The starting design is a 120-residue nanobody with no reliably predicted way of sitting on its target, the Fusobacteriaceae UPF0102 protein SAMN02745174_00709.

Target: MISNRSKGFIYEEKAISFLEKEGLHILCKNYMGSYGELDIICKKDKTLIFVEVKYRKNSDYGYGQEAIDTKKQRRLYYTAMEYIRKNRYYNWSIRFDAVIFLDEKIHWIKNILWGDEIGF

Starting design: EVQLLESGGGLVQPGGSLRLSCAASGFTLSDFIMSWVRQAPGKGPEWVSAIFVLFDWTDYADSVKGRFTISRDNSKNTLYLQMNSLRAEDTAVYYCAKLGVEGGSERDYRGQGTLVTVSS

Predicted starting complex, target first:
């Protein structure tokens, strides 16, 4: 019963609690779109924030920001666009963040996906 | 660099029509959700219409549905808003907007606006 899927659920719940404590309002979790999925969708101050949750055990990979390949970046973007249309968030800014659990420490990385990286 | 130049605003009588244009440069218009947003004096911004060419869809605020038509000409990288049956309540500065991604400047994704005044 308790598995790697159950671990992911636990970390997502921890990320949600953390984000709420930081003043973000949770709109949706585990949104499944036509182009992919988004772990957590939240908002603050007319900014729609799409948060990816990850957990890592090995700090040897922790010296740099996690790179998201171009294909993953576009899937995240298109899935976010679908959510925006569905809920009419057209007059809002958007942001893509990550919450990384590294050796049980929470690391909140803002702006993991920039306009330049989306392929403009 | 991203630039948006709105034009076509002016003074018009109630019931009249105007066509707004937005010339875009520095990006391919069809790759992004594009929108028209308006701001009446002393009021906050109000979303008017959106288009996403990649997904072949448009959307309209209820207050303008049936009267306004968003369109584009990809060969000119230009967005349009055809406004018919204009009312005094449509008086505002109209902005063309590319969906903003935080981490770039949100201001870089809107033009300077074009004033539409509907008055007898």
């Amino acid at each position: 019963m308790i598995s790697n899927r159950s671990k992911g659920f636990i970390y997502e719940e921890k990320a949600i609690s953390f984000l709420e404590k930081e003043g973000l309002h949770i709109l949706c979790k585990n949104y499944m779109g036509s182009y992919g999925e988004l772990d957590i969708i939240c908002k603050k101050d007319k900014t729609l924030i799409f948060v990816e949750v990850k957990y890592r055990k090995n700090s040897d990979y922790g010296y740099g920001q996690e790179a998201i390949d171009t294909k993953k970046q576009r899937r995240l973007y298109y899935t976010a666009m679908e959510y925006i249309r569905k809920n009419r968030y057209y007059n809002w800014s958007i942001r893509f963040d990550a919450v990384i659990f590294l050796d049980e420490k929470i690391h909140w990385i803002k702006n993991i996906l920039w306009g330049d990286e989306i392929g403009f | 660099e991203v630039q948006l130049l709105e034009s076509g605003g002016g003074l018009v009588q109630p019931g009249g029509s105007l066509r707004l244009s937005c010339a875009a440069s520095g990006f391919t218009l069809s790759d992004f959700i594009m929108s028209w947003v308006r701001q009446a004096p002393g009021k906050g911004p109000e979303w008017v219409s959106a288009i996403f060419v990649l997904f072949d869809w448009t959307d309209y605020a209820d207050s303008v549905k049936g009267r306004f038509t968003i369109s584009r000409d990809n060969s000119k990288n230009t967005l349009y808003l055809q406004m018919n049956s204009l009312r005094a309540e449509d008086t505002a500065v109209y902005y063309c907007a590319k969906l903003g991604v935080e981490g770039g400047s949100e201001r870089d994704y809107r033009g300077q606006g074009t004033l539409v005044t509907v008055s007898s």

All structures and outcomes here come from computation, not experiment. Residues are numbered sequentially along each chain, not by an antibody scheme. Each step swaps binder residues in the reference, the best design so far.

Q: What happens to binding with F52D and F55W, both in CDR2?

A: It likely goes down. One aromatic ring becomes a charged group and another grows, but neither design has a dependable pose, so contacts cannot explain the decline.

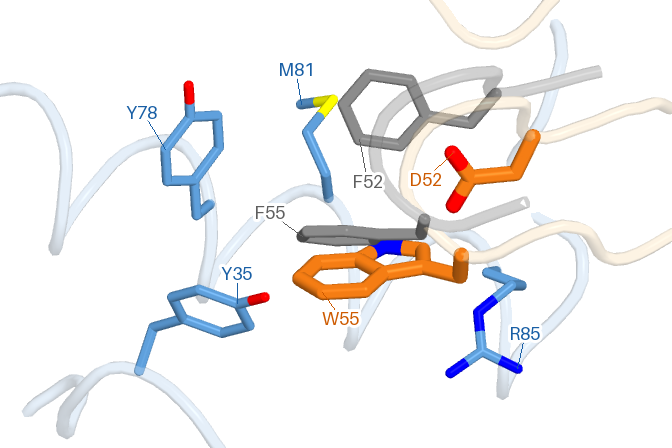
F52D and F55W, with old side chains gray, new ones orange, and target Tyr35, Tyr78, Met81 and Arg85 blue. Only one of the repeated predictions is pictured each time, with dashes for its possible hydrogen bonds; the text counts only contacts that most of the models share.

Q: Could L99Y, in CDR3, give the binder a tighter hold?

A: No, a looser hold is predicted. The binder's placement is uncertain with either leucine or the bulkier tyrosine, leaving the cause open.

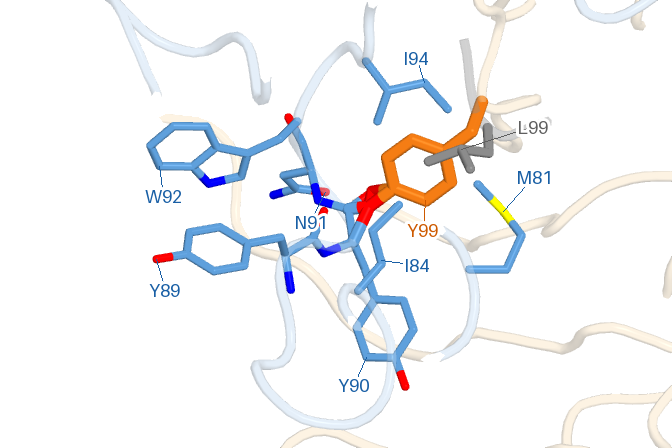
L99Y with target residues including Met81, Ile84, Trp92 and Ile94.

Q: Is the binder worse than the reference after V101F, also in CDR3?

A: No, it is predicted to bind far better. A well-defined pose appears, with Phe101 against target Tyr77, Ile94, Phe96, Trp114, Gly115 and Ile118. The ring probably fills a hydrophobic pocket that valine is too short to occupy. This variant becomes the reference.

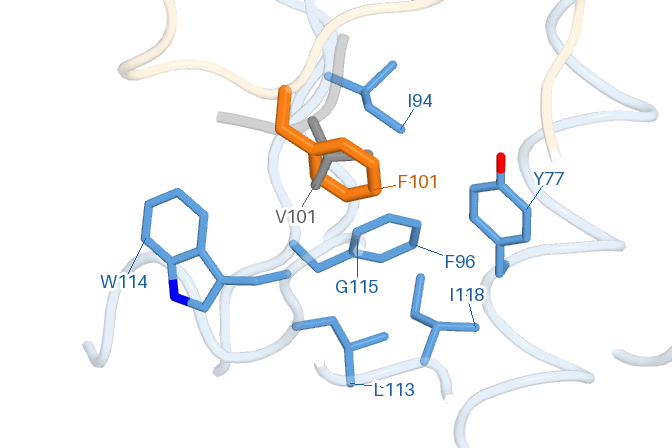
V101F with target residues including Tyr77, Ile94, Phe96 and Trp114.

Q: Would W57F, in CDR2, be worth keeping?

A: No, predicted binding declines. Both rings lie against target Arg85 and Tyr90, but tryptophan's broader face may cover them more fully.

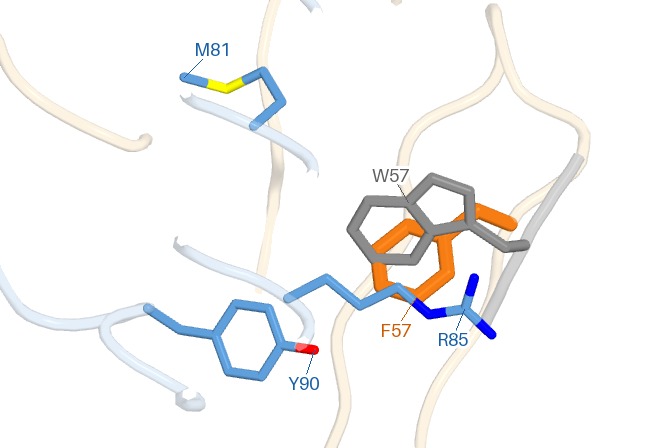
W57F with target Met81, Arg85 and Tyr90.

Q: Would one expect the W57K variant to bind less well than the reference?

A: Yes, it is predicted to bind far less well, and the pose becomes uncertain. Lysine removes the ring that rests on target Arg85 and Tyr90, and its positive charge may also repel that arginine.

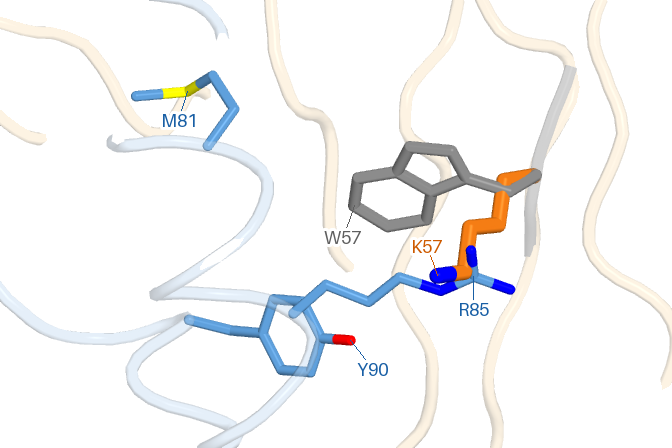
W57K laid onto the earlier design's pose, with target Met81, Arg85 and Tyr90.

Q: What happens to binding with G100A and R107S, both in CDR3?

A: It likely goes up. Ala100 keeps glycine's backbone hydrogen bond to target Ile94 and adds packing against target Ser93. Position 107 makes no lasting contact as either arginine or serine. The new methyl group is a plausible cause, though neither swap is tested alone. Both enter the reference.

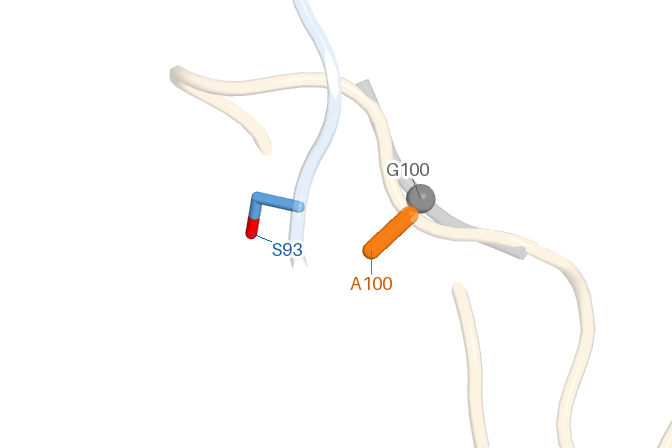
G100A with target Ser93.

Q: Could W57Y with F101S tighten the hold?

A: No, the modelled hold is far looser, and no clear pose remains. In the reference, Trp57 meets target Arg85 and Tyr90, while Phe101 meets target Ile94, Phe96, Gly115 and Ile118. A small polar serine seems ill suited to that greasy pocket, but the smaller ring at 57 may contribute too.

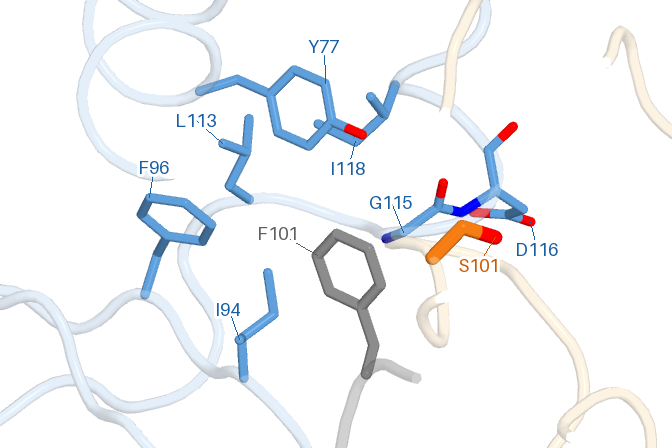
F101S laid onto the earlier design's pose, with target residues including Tyr77, Ile94, Phe96 and Ile118.

Q: Is the binder worse after F55W in CDR2 and E102Q in CDR3?

A: Yes, it is predicted to bind worse. Gln102 keeps glutamate's packing on target Thr47 and Arg95 and its backbone bond to target Ile94. It hydrogen-bonds to the first two, but the salt bridge to Arg95 is gone. Trp55 adds target Met81 to its existing partners Tyr35 and Tyr78, and binder Asp31 reaches target Phe120. The lost charge, the added bulk or both may outweigh these gains.

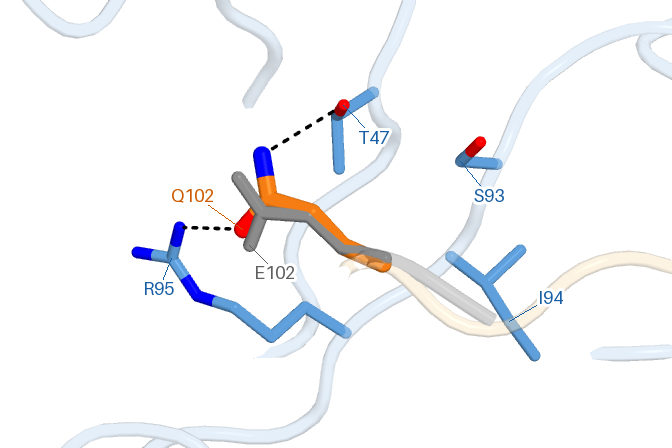
E102Q with target Thr47, Ser93, Ile94 and Arg95.

Q: If F52W and F55W were adopted together, would they be worth keeping?

A: No, computed binding falls sharply. Phe52 touches target Met81, whereas Trp52 also reaches Tyr77 and Tyr78. Position 55 stays on target Tyr35 and Tyr78, but binder Leu54 loses its contact with Tyr78. Two large rings may crowd this loop against the target helix.

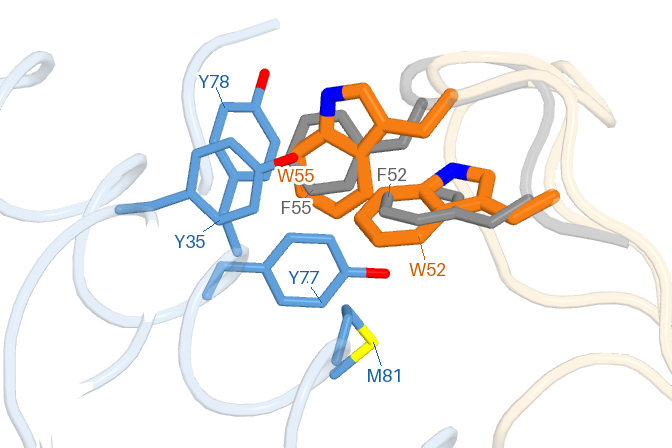
F52W and F55W with target Tyr35, Tyr77, Tyr78 and Met81.

Q: Is the F55L variant expected to bind less well than the reference?

A: No, it is predicted to bind better. Leucine keeps phenylalanine's contacts with target Tyr35 and Tyr78, and binder Phe52 now reaches target Tyr77. The smaller hydrophobic side chain may let the loop settle more comfortably. F55L joins the reference.

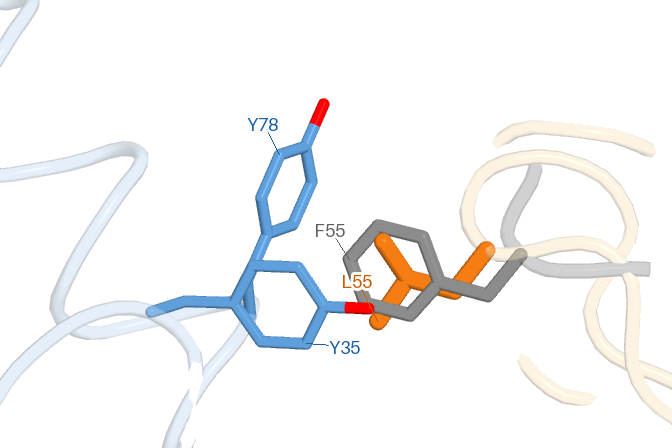
F55L with target Tyr35 and Tyr78.

Q: What happens to binding with I33L in CDR1 and W57M in CDR2?

A: It likely drops. Leu33 keeps target Met81 and Tyr90 but loses Ile84, while Met57 keeps target Arg85 and trades Tyr90 for Met81. Binder Thr58 loses its backbone hydrogen bond to target Arg85, and binder Leu99 exchanges target Ile84 for Tyr77. A flexible methionine may be a poor substitute for a flat ring, though this step cannot separate the swaps.

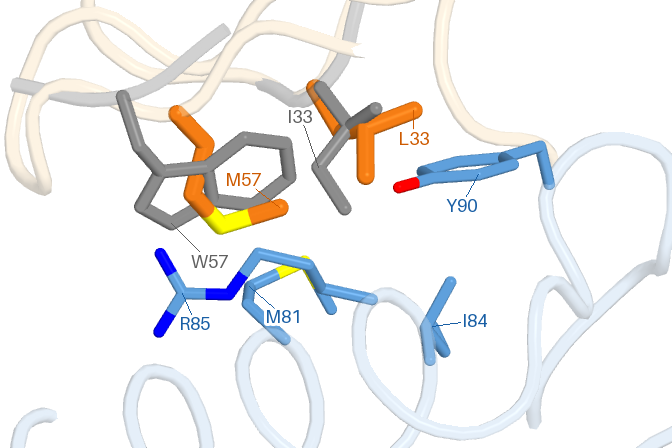
I33L and W57M with target Met81, Ile84, Arg85 and Tyr90.

Q: Could F32W, in CDR1, give a firmer hold?

A: No, a much looser hold is predicted. Phe32 only grazes target Tyr77 and Gly115, while Trp32 presses against both. The contacts do not explain the loss, and they show that closer packing need not help.

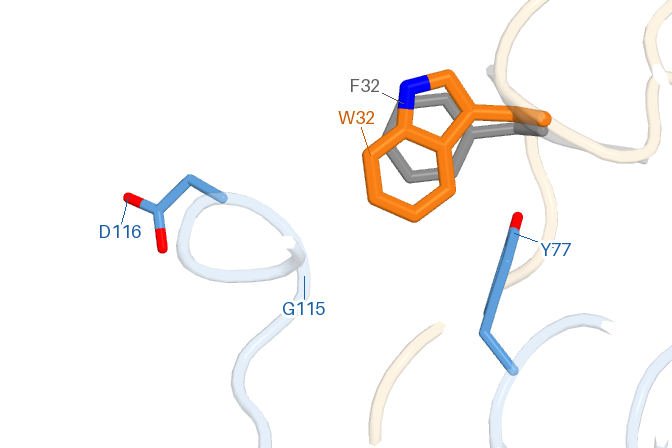
F32W with target Tyr77, Gly115 and Asp116.

Q: Does I33F make a worse binder than the reference?

A: Yes, modelled binding is worse. Phe33 keeps isoleucine's contacts with target Met81, Ile84 and Tyr90 and adds Arg85. However, binder Trp57 leaves target Tyr90 and picks up Tyr35, Met81 and Glu82, and binder Thr58 loses its bond to target Arg85. The new ring seems to push its neighbor out of place.

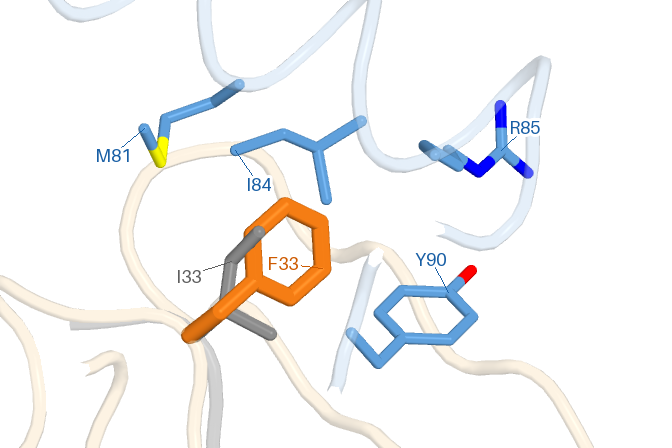
I33F with target Met81, Ile84, Arg85 and Tyr90.

Q: Would D31F in CDR1 and A100R in CDR3 be worth adopting?

A: Not especially, as predicted binding barely changes. Position 31 keeps its backbone hydrogen bond to target Tyr77 and gains contact with target Phe120. Arg100, like alanine, touches target Ser93 and bonds to the backbone of Ile94. Both positions may be tolerant because their hydrogen bonds use the main chain. The reference stays as it is.

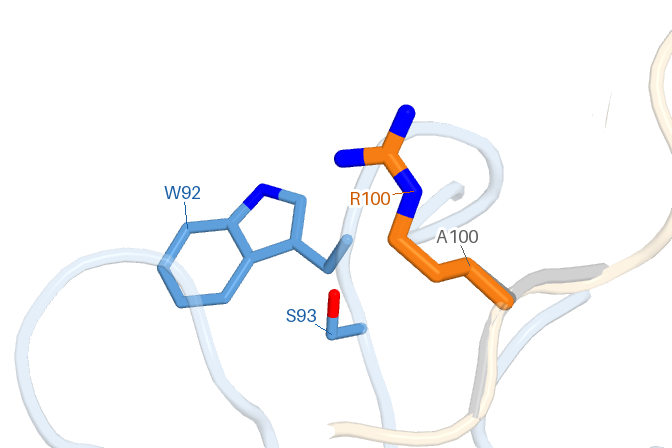
A100R with target Trp92 and Ser93.

Q: Would one expect I33L alone to weaken binding?

A: No, comparable binding is expected, and Ile33 stays. Leu33 retains target Met81 and Tyr90, but both it and binder Leu99 lose target Ile84. New contacts of binder Trp57 with target Met81 and of Leu99 with target Tyr77 may compensate. This points to W57M as the costly half of the earlier pair.

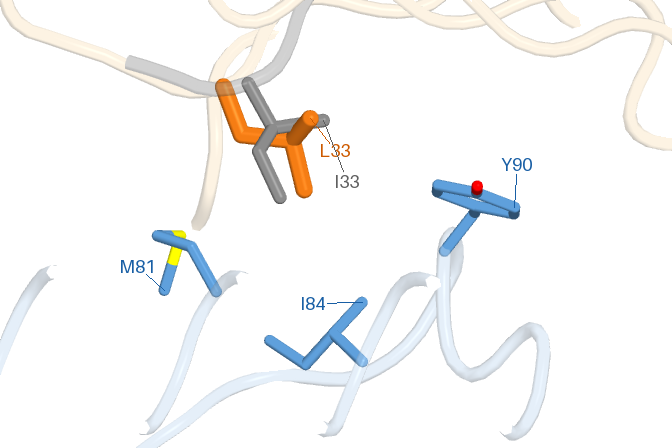
I33L with target Met81, Ile84 and Tyr90.

Q: What happens to binding with F52V and L99Q?

A: It likely falls a long way. Val52 keeps target Met81 but no longer reaches Tyr77. Leu99 lies against target Met81, Ile84 and Ile94, whereas Gln99 keeps only Ile94 and hydrogen-bonds to the backbone of target Trp92. Binder Lys65 also moves away from the like charge of target Arg88. The lost hydrophobic packing probably outweighs both benefits, though each swap's share is unknown.

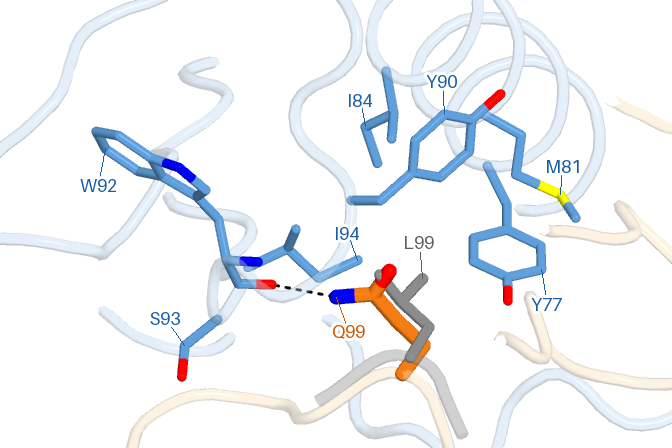
L99Q with target residues including Met81, Ile84, Trp92 and Ile94.

The best design overall carries F55L, G100A, V101F and R107S. It has a confidently modelled interface and is predicted to bind far better than the start.

Final design: EVQLLESGGGLVQPGGSLRLSCAASGFTLSDFIMSWVRQAPGKGPEWVSAIFVLLDWTDYADSVKGRFTISRDNSKNTLYLQMNSLRAEDTAVYYCAKLAFEGGSESDYRGQGTLVTVSS

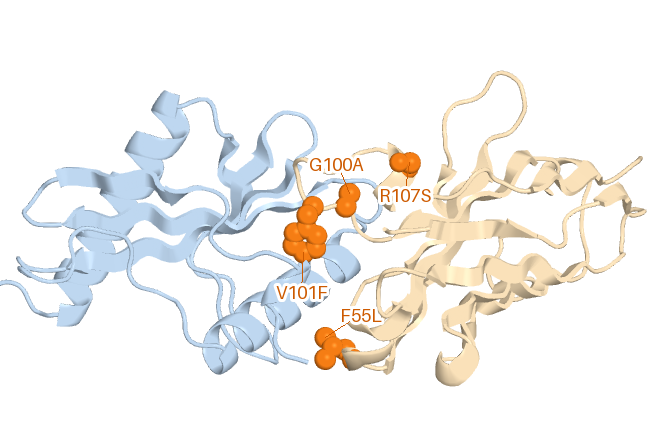
The final complex, with the target pale blue, the binder pale orange and side chains that differ from the start as orange spheres.

Against this target, the predictions most clearly favor phenylalanine at binder position 101, seated among target Ile94, Phe96 and Trp114. On either side, Ala100 and Glu102 pair their backbones with the target strand at Ile94, and the glutamate's charge complements target Arg95, although its value is not isolated.

Along the target helix and the following loop, they favor tryptophan at 57 against target Arg85 and Tyr90, with medium-sized hydrophobic side chains nearby: isoleucine or leucine at 33, leucine at 55 and 99, and phenylalanine at 52, which is varied only in paired swaps. Binder Trp47 and Asp59 also engage target Arg88 and Tyr90, but remain untested.

The predictions argue against extra bulk at 32 and 33 and against shrinking Trp57. Less directly, they discourage tryptophan at 52 or 55 and polar side chains at 52, 99 or 101. Added contacts appear to help only when the neighboring residues keep their places.